# Nanobody substitutions against Sunxiuqinia GldH

A loop glutamate marks this site on the gliding motility lipoprotein GldH from Sunxiuqinia, offering its carboxylate to both CDR1 and CDR2 of the starting nanobody. CDR3 lies along a nearby target strand. All structures and binding effects described here come from computation, and none has been measured.

Target sequence: MRNLIHIFVSLLLLVGCDTNRAYEDYKTIDPSGWNKDSVAQFDVNVPEIGQPYNIYINVRNKGNYPNSNLWLFMEIQEPEGKLLTDTIEYILAEKSGKWRGSGIGDLFDNQFIYRKNVVFEKDGTYQFRIQQGMRTETLKGIHDIGLRIEKLNN

Starting nanobody: QVQLVESGGGSVQAGGSLRLSCAASGVTSSIYMMGWFRQAPGKQREFVAAIRSSTGTTYYADSVKGRFTITRDNAKNTMYLQMDSLKPEDTAVYYCNALVDQGGWNYDLYWGQGTQVTVSS

Folding the sequences together gives this model.
Amino acid sequence: MRNLIHIFVSLLLLVGCDTNRAYEDYKTIDPSGWNKDSVAQFDVNVPEIGQPYNIYINVRNKGNYPNSNLWLFMEIQEPEGKLLTDTIEYILAEKSGKWRGSGIGDLFDNQFIYRKNVVFEKDGTYQFRIQQGMRTETLKGIHDIGLRIEKLNN
Amino acid sequence: QVQLVESGGGSVQAGGSLRLSCAASGVTSSIYMMGWFRQAPGKQREFVAAIRSSTGTTYYADSVKGRFTITRDNAKNTMYLQMDSLKPEDTAVYYCNALVDQGGWNYDLYWGQGTQVTVSS
């Protein structure tokens, strides 16, 4: 009985290509802080027009992050097209002060939905630009900012 | 609740034509986009065609461009796929979908149950 459970768990762990990932990258923020004019840019080549995707913003915060929330400015530059702008708030901590992110040590990983079921309508490279939107010149306590785009399965 | 019902599938010989329909019901928000996808046995689902509700702009996979035509009747909330010059490699279950606007550039995705298309040589 014990050995069958170990074999079953091991077989489950062998299943795992991230076949739905269309894009994923991370930018490490300067250890001295994230300056308000510093842009994290992600260049995305669209893999398939007409296919719906989910877009996530990943945030890794440190335990010394001074706020419970994070405001972000987003710019999305379409290939030979319009510039889309957005301002987003994400919550990193509960009212108790407990970090919502998961991880080990002093790093807390958060994956936030940005857009659901988005269709890219133009071929080419989309530029995603992320800046911190907190009311501070230099924001401390953000370790990484990332962008992930997933193809939807049926 | 939103429901999508496909119809018009069947069997034809190569070179023949079929017209698929997808009727949407229970939609309480605006539909942003409707589309057709197909899946052959043992293969990944692949994109076929889509139409943007507000502009009528159409998108086609390269493999069907020039042979398939997507249209929409906004009054009936029904989308059509005219499939001409059919080939055996077009054999698949065809699914329609709809992206329903939920605000804030988020969409709910709904799928139909599928309709079989078989093209014999």

Residues are numbered sequentially along each chain, not by an antibody scheme. Each round makes one substitution in the template, the best design so far.

Round 1. Binder asparagine 106 to arginine changes a CDR3 residue that only grazes target Tyr114, Arg115 and Lys116. With it, the binder is predicted to grip the target worse, and the template stays. The variant cannot be placed reliably, but a positive charge beside target Arg115 and Lys116 would plausibly be repelled.

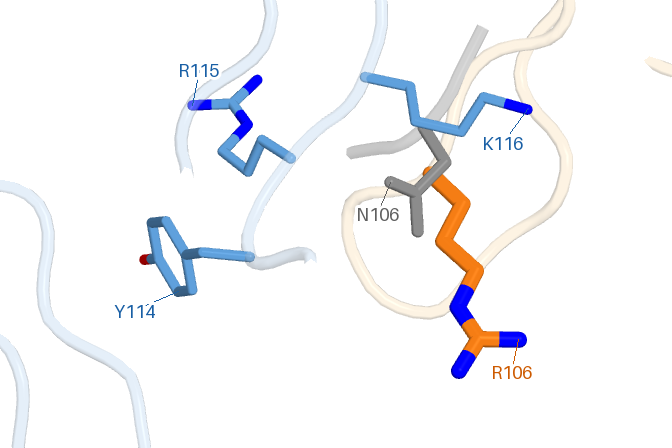
Binder asparagine 106 (gray) to arginine (orange), with target Tyr114, Arg115 and Lys116 in blue. Dashes in these pictures mark polar contacts in a single prediction; only those that persist from model to model count as bonds in the text.

Round 2. Tyrosine 32 to arginine, in the binder's CDR1, replaces a side chain that hydrogen bonds to target Glu121. The substitution is predicted to weaken binding and is dropped. Its contacts are uncertain. Arginine could in principle pair with glutamate, so the result suggests that the rigid ring and placed hydroxyl of tyrosine matter more than opposite charge.

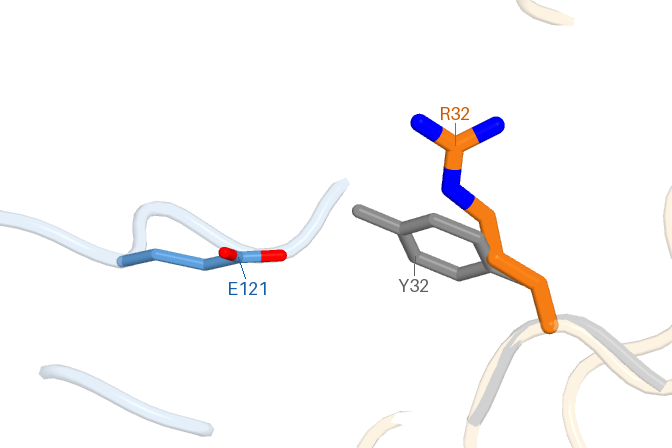
Binder tyrosine 32 to arginine near target Glu121, with the variant laid onto the template's pose.

Round 3. Tyrosine 107 to serine shortens a CDR3 residue that rests against target Asn117 and forms a backbone hydrogen bond with it. The variant behaves as a compromised binder in the model and is set aside. No dependable arrangement emerges. Serine could still make a backbone bond, so the missing ring is the likelier cause.

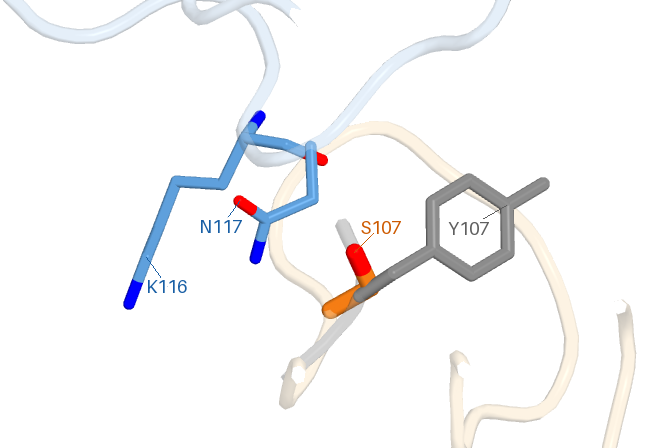
Binder tyrosine 107 to serine near target Lys116 and Asn117, with the variant overlaid on the template's pose.

Round 4. Aspartate 108 to glutamine neutralizes and lengthens a CDR3 side chain in marginal contact with target Asn117. The modelled binder appears to bind less tightly, so aspartate stays. Where the glutamine sits is unclear, and the faint original contact does not explain the loss.

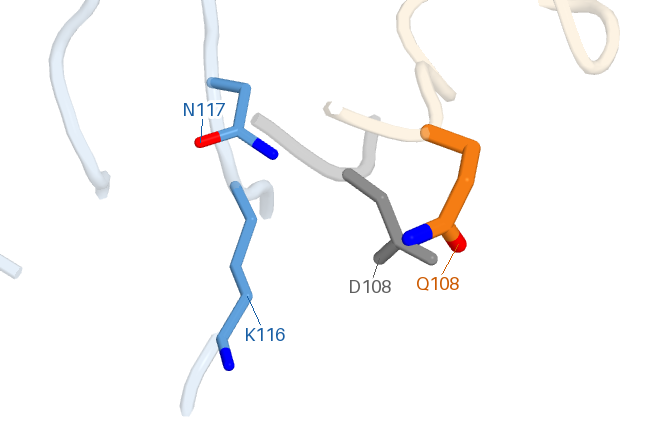
Binder aspartate 108 to glutamine, with target Lys116 and Asn117.

Round 5. Aspartate 108 to tyrosine puts an aromatic ring at the same binder position, on the fringe of target Asn117. This variant is expected to associate less readily than the template and is not kept. It too lacks a trustworthy placement. Both replacements remove a negative charge, so aspartate may offer longer-range attraction to target Lys116, or it may help shape CDR3.

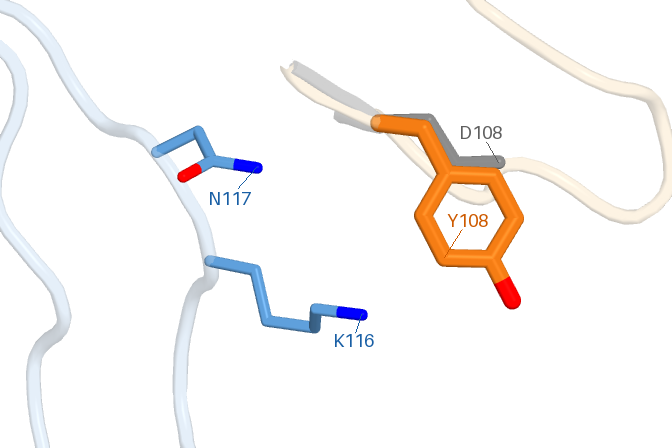
Binder aspartate 108 to tyrosine near target Lys116 and Asn117, with the variant laid onto the template's pose.

Round 6. Tryptophan 105 to glutamate replaces the CDR3 indole that lies against target Leu84 and Arg115. The binder's computed grip is worse, and tryptophan is retained. The new contacts cannot be read with confidence. Any attraction to target Arg115 probably fails to repay the loss of a broad nonpolar surface against Leu84.

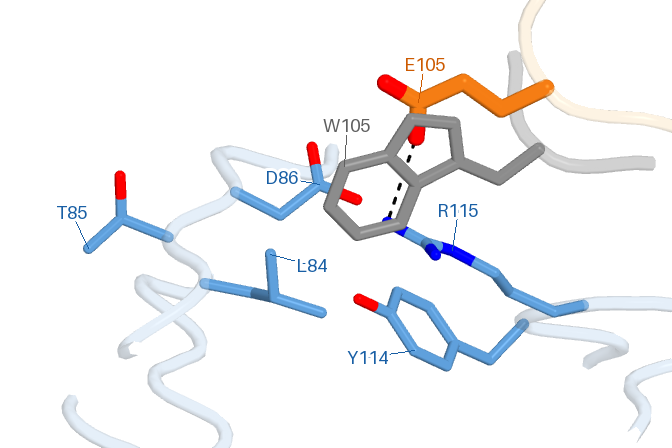
Binder tryptophan 105 to glutamate, with target Leu84, Asp86, Tyr114 and Arg115.

Round 7. Tyrosine 59 to asparagine alters a CDR2 residue that contacts target Ile49 and Glu121 and hydrogen bonds to the latter. The prediction is weaker binding, leaving the template unchanged. The variant's position is unresolved. Asparagine can donate a hydrogen bond, but it is probably too short to cover target Ile49 while reaching Glu121.

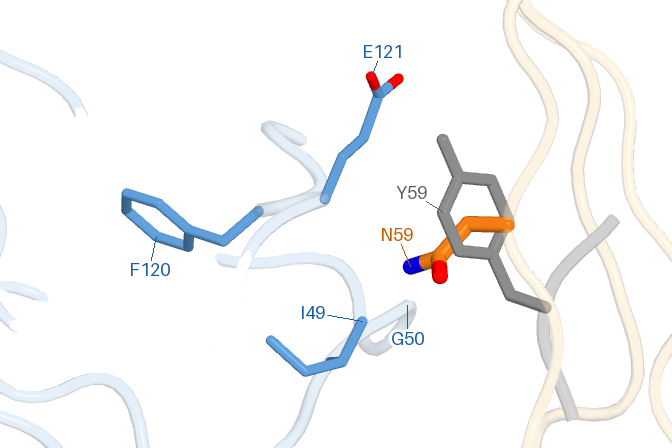
Binder tyrosine 59 to asparagine, with target Ile49, Gly50, Phe120 and Glu121.

Round 8. Leucine 109 to tyrosine enlarges a CDR3 side chain that leans on target Asn117. The variant is modelled as a poorer binder and is discarded. With no reliable geometry to inspect, one reasonable guess is that the long, flat ring fits badly in a space that suits leucine.

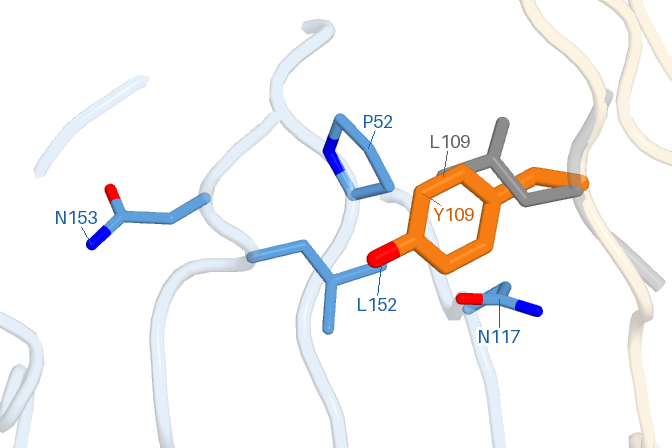
Binder leucine 109 to tyrosine near target Pro52, Asn117, Leu152 and Asn153, with the variant overlaid on the template's pose.

Round 9. Glycine 104 to phenylalanine adds a side chain where CDR3 only brushes target Arg115. In the prediction, the binder appears to bind far more tightly, and this variant becomes the template. Binder Phe104 lies against target Leu84 and Asp86 and makes a backbone hydrogen bond to Arg115. Elsewhere, binder Trp105 gains contact with target Ile55, binder Tyr107 with target Val118, and framework Phe47 with target Gln51. The ring probably covers strand surface that glycine leaves bare, and a less flexible backbone may help seat the neighboring aromatic residues.

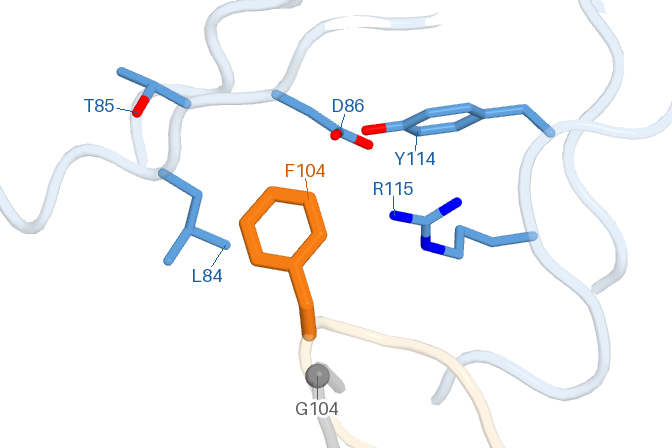
Binder glycine 104 to phenylalanine near target Leu84, Asp86 and Arg115, with the earlier binder laid onto the variant's pose.

Round 10. Tyrosine 107 to leucine changes a CDR3 residue that now touches target Val118 as well as Asn117, its backbone hydrogen bond partner. The binder is predicted to grip far worse, so tyrosine stays. Leucine preserves the bond and the contact with target Asn117 but loses Val118. Binder Phe47 also parts from target Gln51, binder Trp105 parts from target Phe128, and binder Tyr59 loses its hydrogen bond to target Glu121. Taken with the serine result, this suggests that the backbone bond is not enough and that the tyrosine side chain helps position the wider interface.

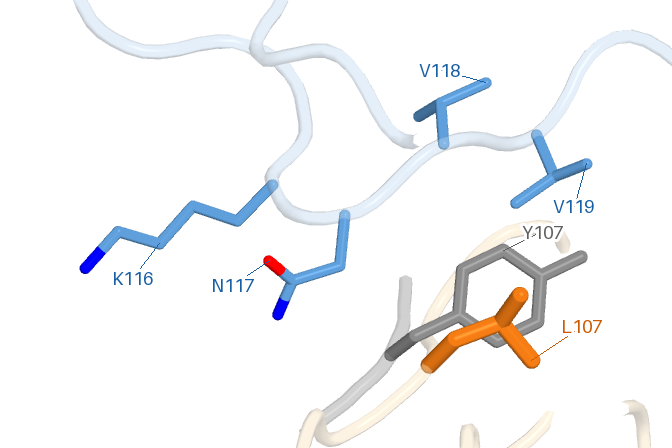
Binder tyrosine 107 to leucine, with target Lys116, Asn117, Val118 and Val119.

Round 11. Tyrosine 32 to arginine recurs on the template carrying Phe104, where the CDR1 tyrosine still hydrogen bonds to target Glu121. The substitution is computed to weaken binding greatly and is rejected. Again the complex is too uncertain to interpret. The same direction in both backgrounds suggests a local preference for tyrosine that the altered CDR3 does not override.

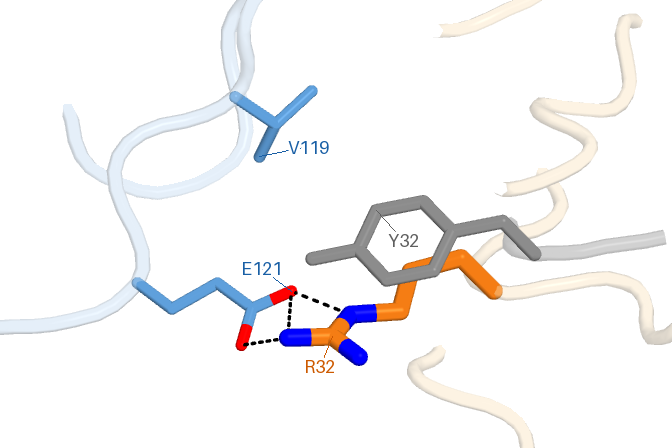
Binder tyrosine 32 to arginine, with target Val119 and Glu121.

Round 12. Leucine 109 to phenylalanine changes a CDR3 residue that now contacts target Asn117 and Leu152. The variant is predicted to associate far less readily than the template, which stands. Its contacts are unresolved. Phenylalanine lacks the hydroxyl of the tyrosine tried earlier, so the bulk or shape of the ring is the likely shared problem.

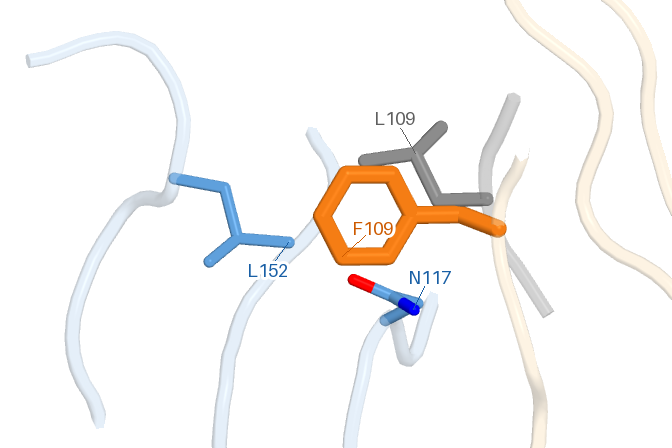
Binder leucine 109 to phenylalanine, with target Asn117 and Leu152.

Round 13. Tyrosine 59 to glutamate replaces the CDR2 side chain that spans target Ile49, Gly50 and Glu121 and hydrogen bonds to that glutamate. The variant behaves as a severely compromised binder in the calculation and is dropped. No credible placement results. Like asparagine, glutamate gives up the ring, and it may also repel target Glu121.

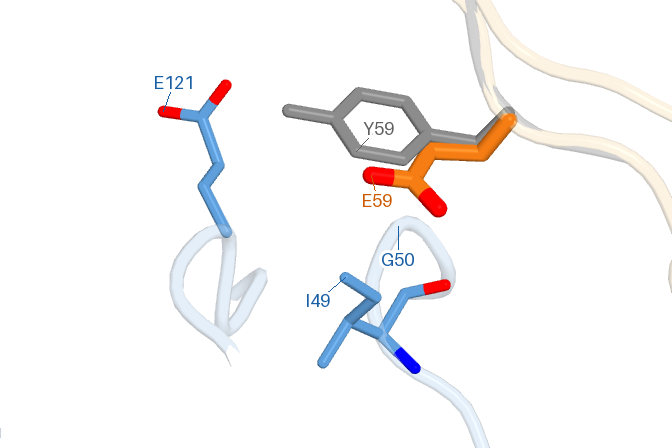
Binder tyrosine 59 to glutamate near target Ile49, Gly50 and Glu121, with the variant laid onto the template's pose.

Round 14. Phenylalanine 104 to asparagine puts a small polar group where the CDR3 ring meets target Leu84 and Asp86, alongside a backbone hydrogen bond to Arg115. The binder is expected to bind less tightly, and phenylalanine remains. Binder Asn104 keeps the backbone bond but loses the contacts with target Leu84 and Asp86. This supports the inference that the ring's own packing contributes, beyond any benefit of simply replacing glycine.

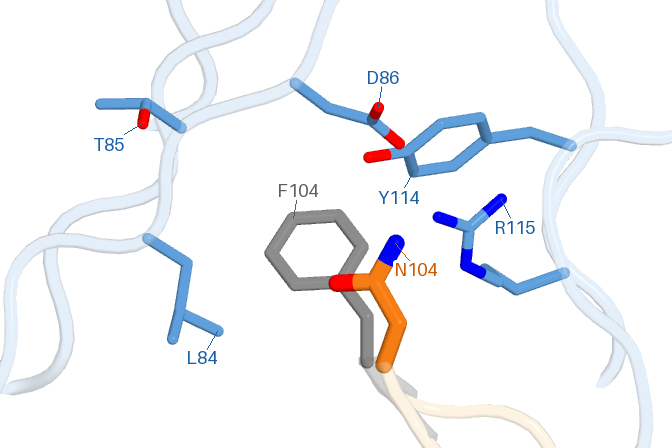
Binder phenylalanine 104 to asparagine, with target Leu84, Asp86, Tyr114 and Arg115.

Round 15. Arginine 52 to asparagine exchanges a CDR2 side chain that forms a salt bridge with target Glu121 for a short, neutral amide. With it, the binder is predicted to grip the target better, and the variant becomes the template. Binder Asn52 hydrogen bonds to the same glutamate. A compact donor may fit more easily alongside binder Tyr32 and Tyr59, and may cost less to immobilize and strip of water than arginine.

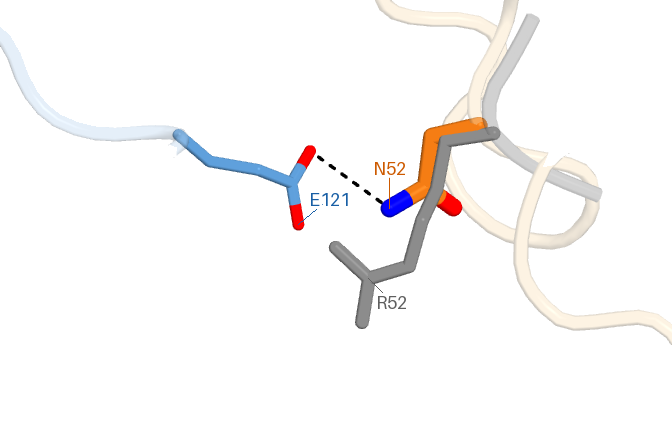
Binder arginine 52 to asparagine, with target Glu121.

The best design overall carries glycine 104 to phenylalanine and arginine 52 to asparagine. Its predicted binding is far better than that of the starting nanobody, although confidence in the modelled interface is only moderate.

Final nanobody: QVQLVESGGGSVQAGGSLRLSCAASGVTSSIYMMGWFRQAPGKQREFVAAINSSTGTTYYADSVKGRFTITRDNAKNTMYLQMDSLKPEDTAVYYCNALVDQGFWNYDLYWGQGTQVTVSS

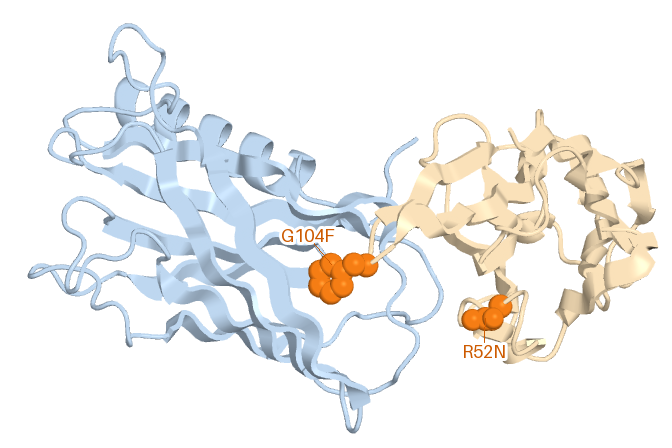
The whole final complex, with the target in pale blue, the binder in pale orange, and binder Asn52 and Phe104 as orange spheres.

Against the target's strands, the predictions favor aromatic side chains at binder positions 104, 105 and 107. Phe104 covers target Leu84 and Asp86. Trp105 ends up in a largely hydrophobic pocket that includes target Ile55, Ile76, Leu84, Val118, Phe120, Tyr126 and Phe128, while binder Tyr107 lies over target Asn117 and Val118. Backbone hydrogen bonds to target Arg115 and Asn117 accompany this packing but do not appear to replace it. The rest of this CDR3 stretch fares best, among the residues tried, with Asn106, Asp108 and the aliphatic Leu109.

Around target Glu121, the predictions favor neutral hydrogen bond donors: tyrosine at binder positions 32 and 59, and asparagine at 52. Opposite charge alone is a poor guide there, since arginine is the less favored option at both 32 and 52. The predictions also argue against arginine at binder position 106, glutamate at 59 or 105, smaller side chains at 59, 104 or 107, loss of the aspartate at 108, and an aromatic ring at 109.